Side-chain replacements in an antibody Fv against a DUF1462 family protein

The target was a DUF1462 family protein from Thermosulfuriphilus ammonigenes, possibly a single domain of it.

Target sequence: MKVLVFDRPCLVSECTGEACMPGPAARCSLGKEVRDQFEILKEEVERRFGNQAEVIYIDVNRDERANRYEAAMAVLARMVEPPVVTVEGEVIGSGEIPVKKVIDYLQGFLARN

Its site comprised a helical stretch within residues 65 to 77, a loop carrying R78, M79 and V80, and a loop-to-strand segment from E88 to V91.

The binder was an Fv with a heavy chain (HC) and a light chain (LC), each numbered sequentially rather than by an antibody scheme.

Starting Fv: VH: EVQLQQSGAELVKPGASVKLSCTASGFTSGRVSMHWVKQRPEQGLEWIGRIDPYSGDTKYDPKFQGKATITADTSSNSAYLQLSSLTSEDTAVYYCSRSFLNLPIIYWGQGTLVTVSA VL: DIQMTQSPSSLSASLGGKVTITCKASQDISKKLAWYQHKPGKGPRLLIHYADQLFPGIPSRFSGSGSGRDYSFSISNLEPEDIATYYCLQYYSGYTFGGGTKLEIK

Predicted structure:
């Protein structure tokens, strides 16, 4: 099972000051905040599912794989609020990493096969 | 490297039916909408409808209700457009396309020409 | 049903010039409007979404604006490759294309 986190960290040009304060239209993330949430998700998924699930972070500004995913292109194009979280292609959340919802979905997916 | 590959041109008679196909390759599995769009010669683009291949849910422009049927086959990454009771007004290029959910269409096939002639 | 009225239906302009195309929706579409370029033998190309957001990889000489029912699209510094037909698309409720604008460069 693959859990993908599509993130678009704010570009330097989208930040003001050292604290990075992007406008609402920028539709970018504070990258450290999303990375911290991602590490929590990754740890919980590894603890509960081991090798049965893989959690992958994709920075859509940098990762060549982005053009293979409609969700990644939507994030890159500022069509949706990052991060976007998918499990086996199904959208579980946007704008945040919903750890509990991801875990619940993974448990339901395993129960089906 | 991502592609939407459409079936070849069709020459068909009035009153017949035709089924066009569109196969996605190079995309990774994900939630999408597959659309069909009509372009008559010297005319603009017209949205026909879309299908969510996962749920099977469809939506059509009212103008195409009863004319067009959109289906999908997830095992082959394909979508289909069936056009019934063909007339000269159905002579057009038909595009398949993909979007993320209800967002703007990003990916387009090459188009399939359907010619309706006696 | 949302109707889109695009103007003009055709344009002729000089290289290096600027053109502006408009679309009017039959109701408020909350900036859920995209602009496409269409050349013969190819599928359309997404240029702008959400009225004024440039799609990745599209040159900044393409621009859009508008809100509510009234939207505009402009191309500055016209190049020969800009010869195409241009369409607006509303995606607020279902999908509706404007009638198109055929651009020629003299």
């Amino acid at each position: 099972m693959k859990v993908l986190v599509f993130d678009r960290p704010c570009l330097v040009s989208e930040c003001t000051g050292e604290a990075c304060m992007p406008g609402p239209a920028a539709r970018c993330s504070l990258g450290k905040e999303v990375r911290d949430q991602f590490e929590i998700l990754k740890e919980e998924v590894e603890r509960r599912f081991g090798n049965q699930a893989e959690v992958i972070y994709i920075d859509v500004n940098r990762d060549e794989r982005a053009n293979r995913y409609e969700a990644a292109m939507a994030v890159l194009a500022r069509m949706v609020e990052p991060p976007v979280v998918t499990v086996e292609g199904e959208v579980i959340g946007s704008g945040e990493i919903p750890v509990k919802k991801v875990i619940d979905y993974l448990q339901g997916f395993l129960a089906r096969n | 490297e991502v592609q939407l590959q459409q079936s070849g041109a069709e020459l068909v008679k009035p009153g017949a039916s035709v089924k066009l196909s569109c196969t996605a390759s190079g995309f990774t599995s994900g939630r999408v909408s597959m659309h069909w769009v009509k372009q008559r010669p010297e005319q603009g683009l017209e949205w026909i409808g879309r299908i969510d291949p996962y749920s099977g849910d469809t939506k059509y422009d009212p103008k195409f209700q009863g004319k067009a049927t959109i289906t999908a086959d997830t095992s082959s990454n394909s979508a289909y457009l069936q056009l019934s009771s063909l007339t000269s007004e159905d002579t057009a290029v038909y595009y398949c396309s993909r979007s993320f959910l209800n967002l703007p269409i990003i990916y387009w096939g090459q188009g399939t020409l359907v010619t309706v002639s006696a | 049903d949302i109707q889109m009225t695009q103007s003009p239906s055709s344009l002729s302009a000089s290289l290096g010039g600027k053109v502006t195309i408009t679309c009017k929706a039959s109701q408020d579409i909350s900036k859920k409007l995209a602009w496409y370029q269409h050349k013969p033998g190819k599928g359309p190309r997404l240029l702008i979404h959400y009225a004024d957001q440039l799609f990745p990889g599209i040159p900044s000489r393409f621009s859009g604006s508008g809100s509510g029912r009234d939207y505009s699209f402009s191309i500055s510094n016209l190049e020969p490759e800009d010869i195409a037909t241009y369409y607006c698309l509303q995606y607020y409720s279902g999908y509706t294309f404007g009638g198109g604008t055929k651009l020629e460069i003299k």

All structures were predicted, and every verdict on binding came from computation on them rather than from measurement. Each mutant was made from, and compared with, the template, meaning the best design up to that point.

1. LC Q53I+F55W, in CDR-L2, was predicted to be strongly deleterious. LC F55 had rested against target M73, A77 and M79, while LC Q53 only grazed target A25 and R78. The mutant had no reliable docked structure. Tryptophan may have been too bulky for the phenylalanine's place, although the pair could not establish that.

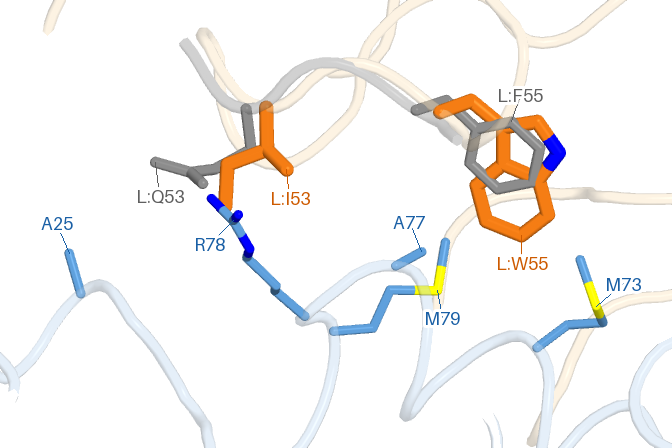
LC Q53I+F55W near target M73, A77, R78 and M79, with old side chains gray, new ones orange and target residues blue. In every panel, a dashed line is a polar contact in that particular model; the discussion ignores those that don't recur across predictions.

2. HC F100R + LC P56D also proved strongly deleterious in the prediction. HC F100, in CDR-H3, had lain against target E70, A71, A74 and V91, and LC P56 against target L76 and A77. No convincing complex formed in the model, plausibly because both replacements brought charge to largely nonpolar surfaces.

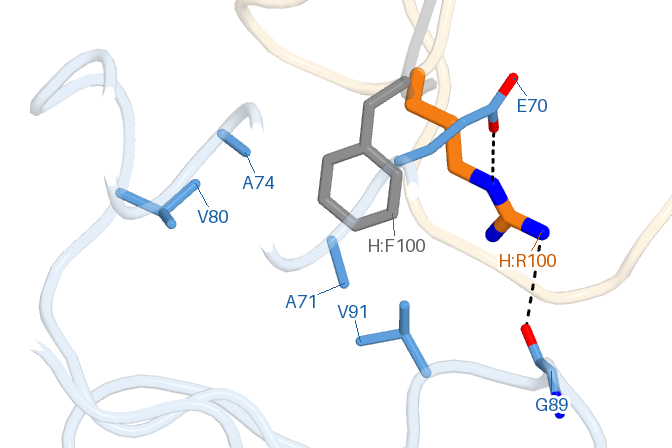
HC F100R with target E70, A71, A74 and V91.

3. For LC F55W+Y91D, the predicted effect was severely deleterious, and the binding mode was uncertain. LC Y91, in CDR-L3, had made no consistent target contact. The recurrence of LC F55W strengthened the suspicion that tryptophan fitted poorly against target M73, A77 and M79, but the aspartate could also have disturbed the Fv itself.

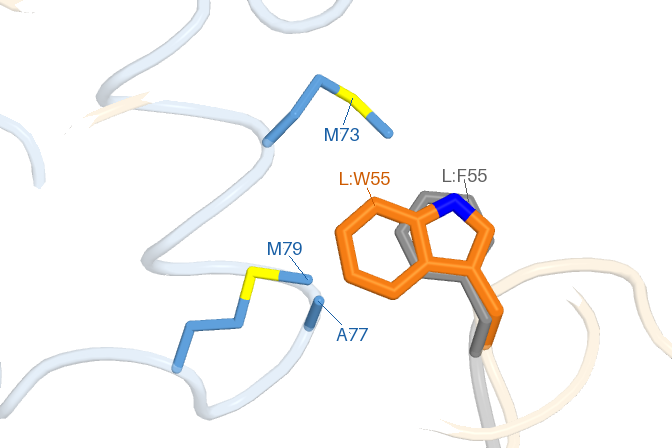
LC F55W, overlaid on the template's pose, beside target M73, A77 and M79.

4. HC R98Y+F100H was predicted to be highly deleterious. In CDR-H3, HC R98 had formed a salt bridge with target E70, which neutral tyrosine could not reproduce. Histidine offered a smaller, more polar ring for the patch under HC F100. Either change might explain why the mutant could not be placed with confidence.

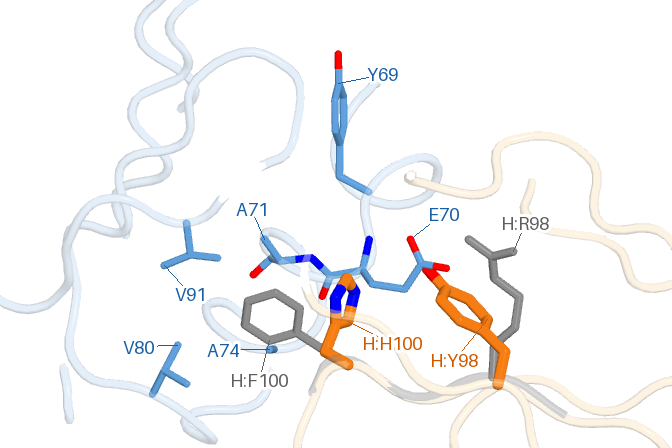
HC R98Y+F100H, overlaid on the template's pose, near target E70, A71, A74 and V91.

5. A strongly deleterious effect was computed for HC F100L + LC P56R, again without a dependable complex. Leucine preserved hydrophobicity but gave up the broad ring that had reached from target E70 to V91. Arginine put a long, charged chain where proline had met target L76 and A77. Their separate costs remained unknown.

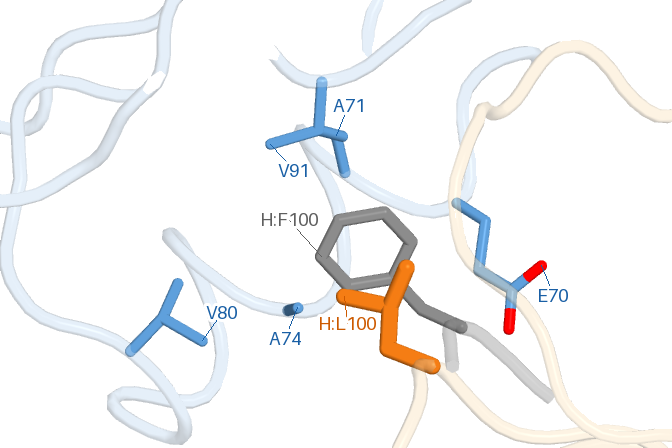
HC F100L with target E70, A71, A74 and V91.

6. HC S29N+R31L, in CDR-H1, was predicted to be deleterious. HC R31 had made a salt bridge to target E90 and a backbone hydrogen bond to target G89, and leucine kept neither. HC N29 brushed target R68, Y69, E70 and G89, where serine had brushed only G89. Such glancing contacts apparently could not make up for the lost polar bonds.

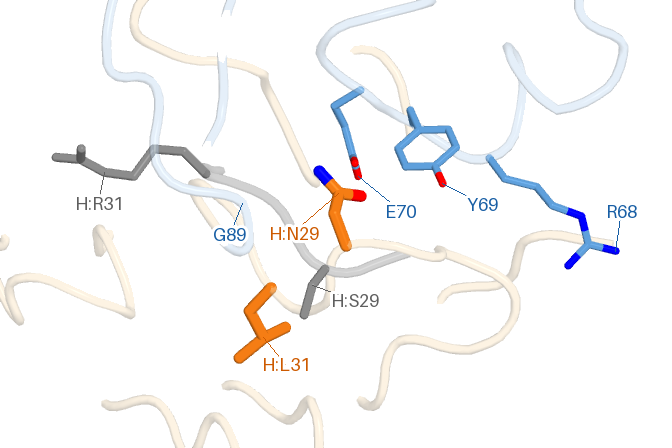
HC S29N+R31L, with the template overlaid on the mutant's pose, near target R68, Y69, E70 and G89.

7. HC T28Q + LC Q53I was predicted to be beneficial and became the template. HC Q28 retained threonine's backbone hydrogen bond to target R68 and its contact with Y69, and also lay against R68. LC I53 turned a marginal contact with target R78 into real packing. Arginine has a nonpolar stem that can support a neighboring side chain, so both replacements may have helped. The tolerance of LC I53 here also pointed to LC F55W as the likelier problem in mutant 1.

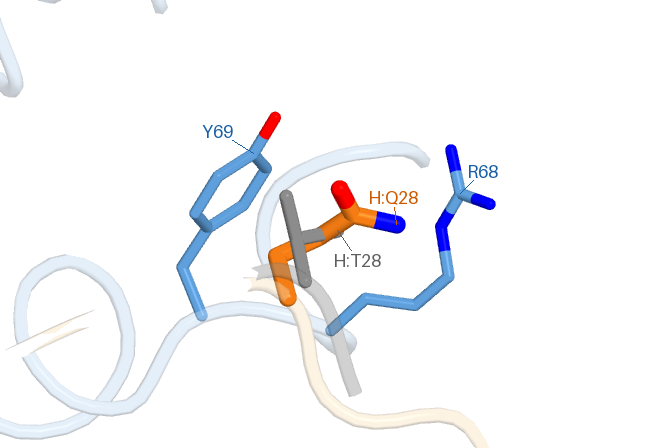
HC T28Q beside target R68 and Y69.

8. HC F100L+Y107L came out as strongly deleterious in the model. HC L100 still touched target E70 and A71 but no longer reached A74 or V91, suggesting that leucine covered too little of the patch. HC position 107 exchanged target E70 for M73. Elsewhere, HC R31 lost its backbone bond to target G89, and LC F55 lost contact with target M73.

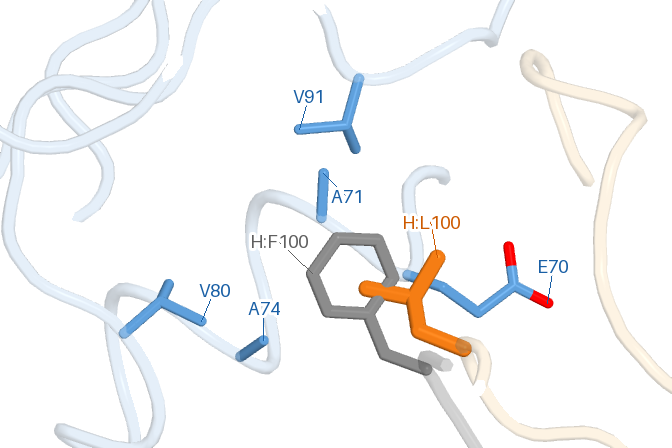
HC F100L among target E70, A71, A74 and V91.

9. The prediction for HC R98N+Y107R was deleterious. HC N98 gave up the salt bridge and scarcely reached target E70, while HC R107 formed a new bridge to that glutamate in place of tyrosine's packing. HC R31 also stopped packing against target E90, and LC F55 against target M73. Supplying the charge from another position was seemingly no equal substitute.

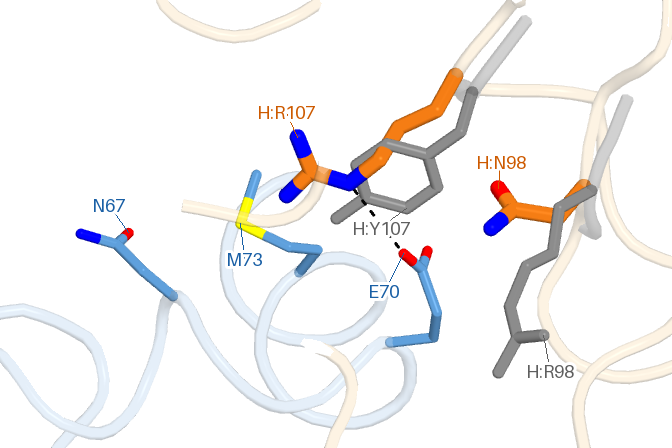
HC R98N+Y107R near target N67, E70 and M73.

10. HC Q28T+L103N was predicted to be deleterious. The restored HC T28 gained a second hydrogen bond to the backbone of target R68 but ceased to pack against that residue. HC N103, in CDR-H3, still touched target M79, though an amide was probably a poorer partner for methionine than leucine had been. HC F100 gained contact with target V80, while HC R31 lost its backbone bond to target G89.

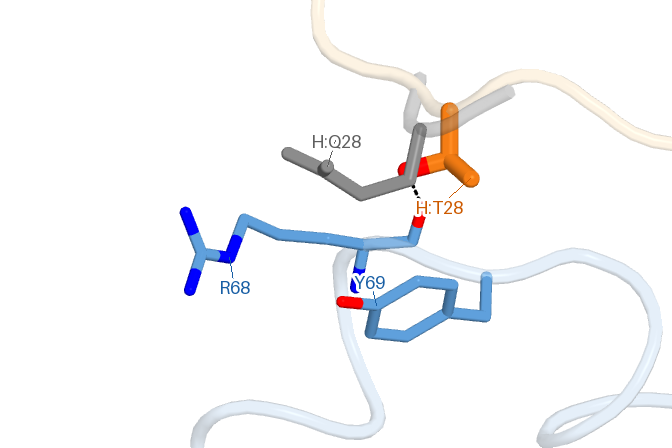
HC Q28T beside target R68 and Y69.

11. With HC R98Y+L103I, the computed effect was strongly deleterious, and no trustworthy complex emerged. Isoleucine was a conservative replacement for the leucine against target M79, although its branching differed. Removing the charge that paired with target E70 seemed the likelier cause, as in mutant 4, which shared HC R98Y.

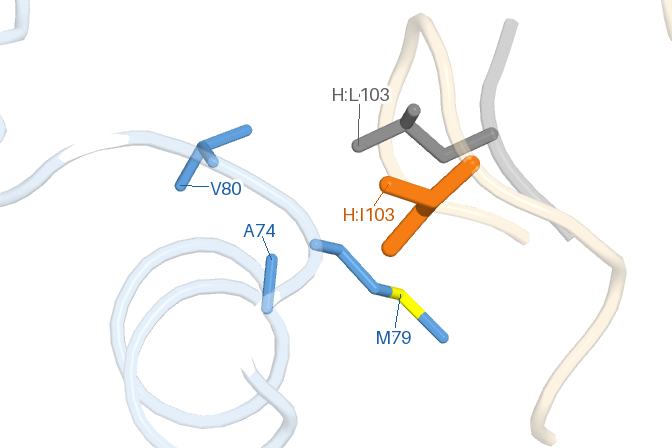
HC L103I, overlaid on the template's pose, near target A74, M79 and V80.

12. HC F100T+Y107M was likewise predicted to be highly deleterious, with no settled binding mode. Both aromatic rings had lain against target E70. Small, polar threonine was unlikely to span target A71, A74 and V91 as phenylalanine had, though methionine's share of the loss could not be separated.

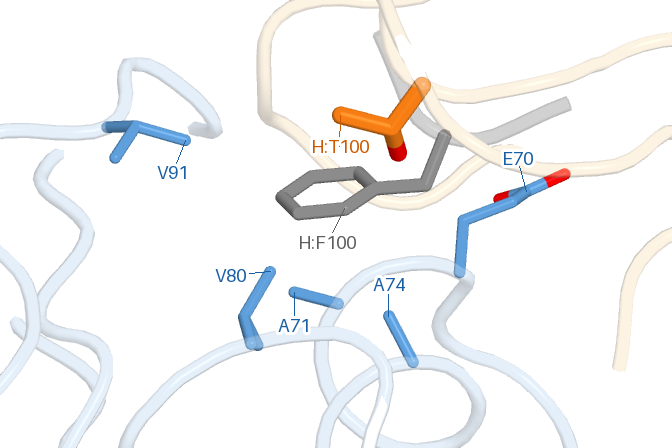
HC F100T, overlaid on the template's pose, with target E70, A71, A74 and V91.

13. A beneficial effect was predicted for HC Q28W+V32Y, which became the new template. HC W28 kept the backbone bond to target R68 and the packing against R68 and Y69, and extended to R65. A broad indole is well suited to lying against arginine and tyrosine side chains. HC Y32 touched target E70, as valine had. The added contact suggested a role for tryptophan, but neither replacement was tested alone.

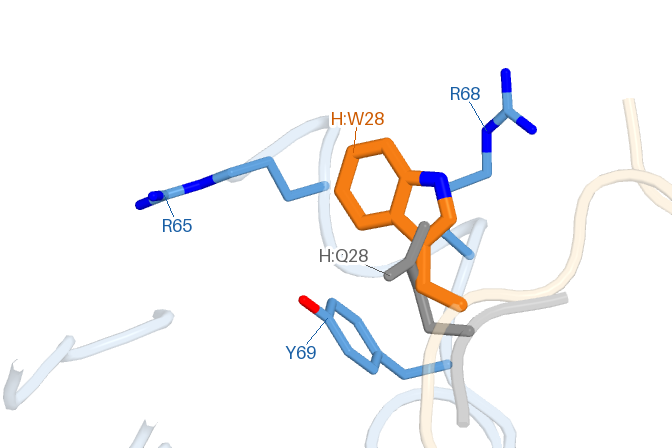
HC Q28W with target R65, R68 and Y69.

14. HC W28T+L103N was deleterious by prediction. HC T28 held on to target R68 and Y69, including the backbone bond, but fell short of R65. HC N103 remained against target M79. A smaller contact surface at the first position and greater polarity at the second could both have contributed.

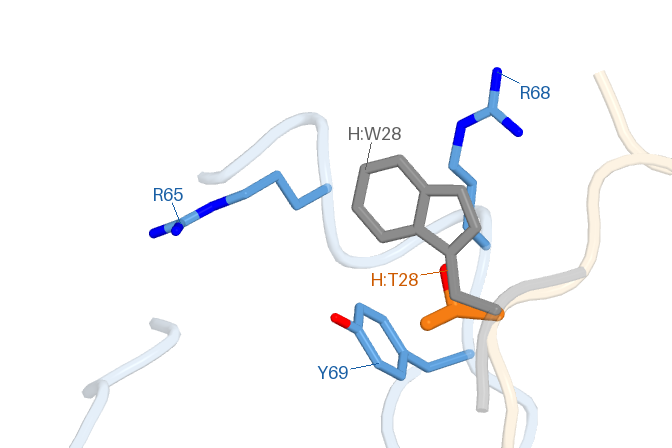
HC W28T with target R65, R68 and Y69.

15. HC G30T+L103N was predicted to be deleterious too. HC position 30 only skimmed target G89 with either residue, and HC position 103 still met target M79, so the contacts alone did not explain the outcome. Asparagine's polarity was one candidate, and the loss of a flexible glycine in CDR-H1 was another.

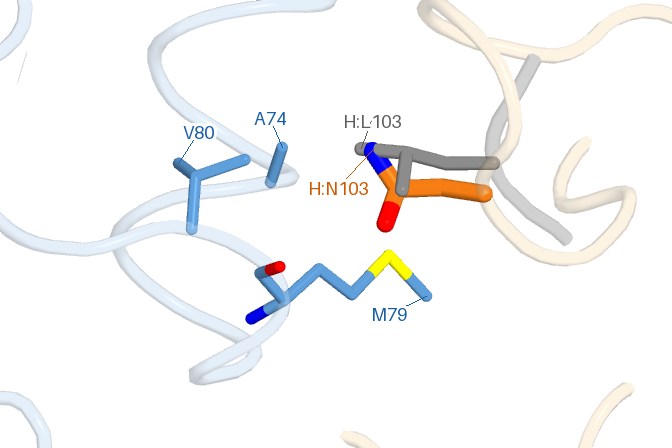
HC L103N near target A74, M79 and V80.

16. For HC L103N+I106V, the model indicated a deleterious effect. HC I106 had touched both target M73 and M79, whereas valine, one carbon shorter, reached only M79. HC N103 again stayed against target M79. Together the replacements probably thinned the nonpolar cover over the two methionines.

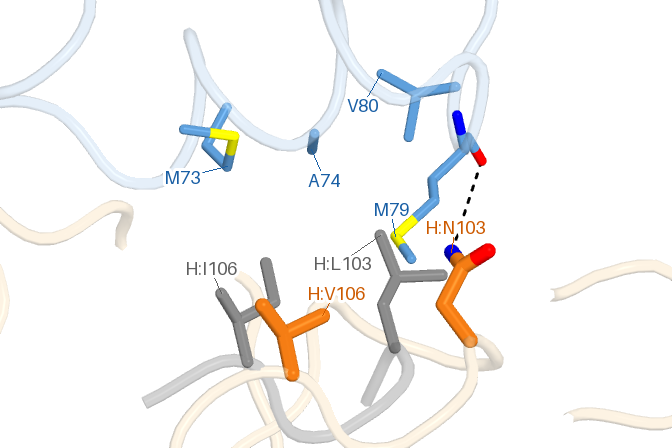
HC L103N+I106V near target M73, A74, M79 and V80.

17. HC W28T + LC F55Y was predicted to be deleterious. HC T28 again missed target R65, and HC G26 lost a backbone hydrogen bond to target R68. LC Y55 kept target A77 and M79 but lost M73, perhaps because the added hydroxyl shifted the ring. The template was retained.

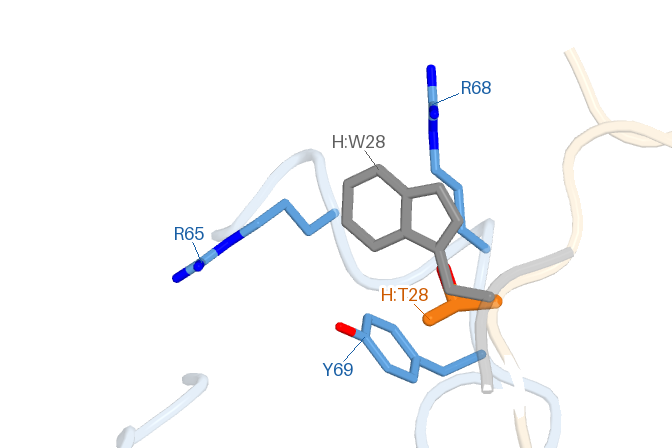
HC W28T beside target R65, R68 and Y69.

The best design overall was mutant 13, which carried HC T28W+V32Y + LC Q53I relative to the starting Fv. It was predicted to be far better than the start, and its interface was modelled with confidence.

Final Fv: VH: EVQLQQSGAELVKPGASVKLSCTASGFWSGRYSMHWVKQRPEQGLEWIGRIDPYSGDTKYDPKFQGKATITADTSSNSAYLQLSSLTSEDTAVYYCSRSFLNLPIIYWGQGTLVTVSA VL: DIQMTQSPSSLSASLGGKVTITCKASQDISKKLAWYQHKPGKGPRLLIHYADILFPGIPSRFSGSGSGRDYSFSISNLEPEDIATYYCLQYYSGYTFGGGTKLEIK

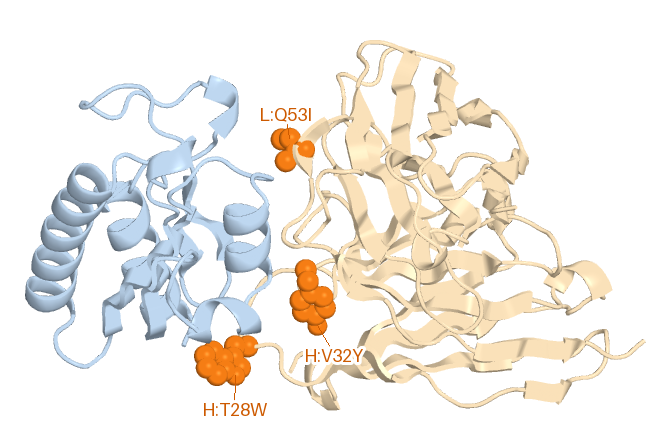
The final complex, with the target pale blue, the Fv pale orange and side chains that differ from the start as orange spheres.

Because every mutant combined two replacements, the preferences at single positions remained inferences. The predictions favored arginines at HC 98 and HC 31, paired with target E70 and E90, and backbone hydrogen bonds from CDR-H1 to target R68 and G89. They favored phenylalanine at HC 100, spanning target A71, A74 and V91, and a large aromatic at HC 28, against target R65, R68 and Y69, accompanied by tyrosine at HC 32. Around target M73 and L76 to M79, they favored close nonpolar packing from HC L103, P104 and I106 and LC I53, F55 and P56, with LC H49 hydrogen-bonded to the backbone of target A77.

The predictions argued against removing either arginine, replacing HC F100 or Y107, shortening HC W28 or I106, enlarging LC F55, or putting polar or charged side chains at HC 103 and LC 56.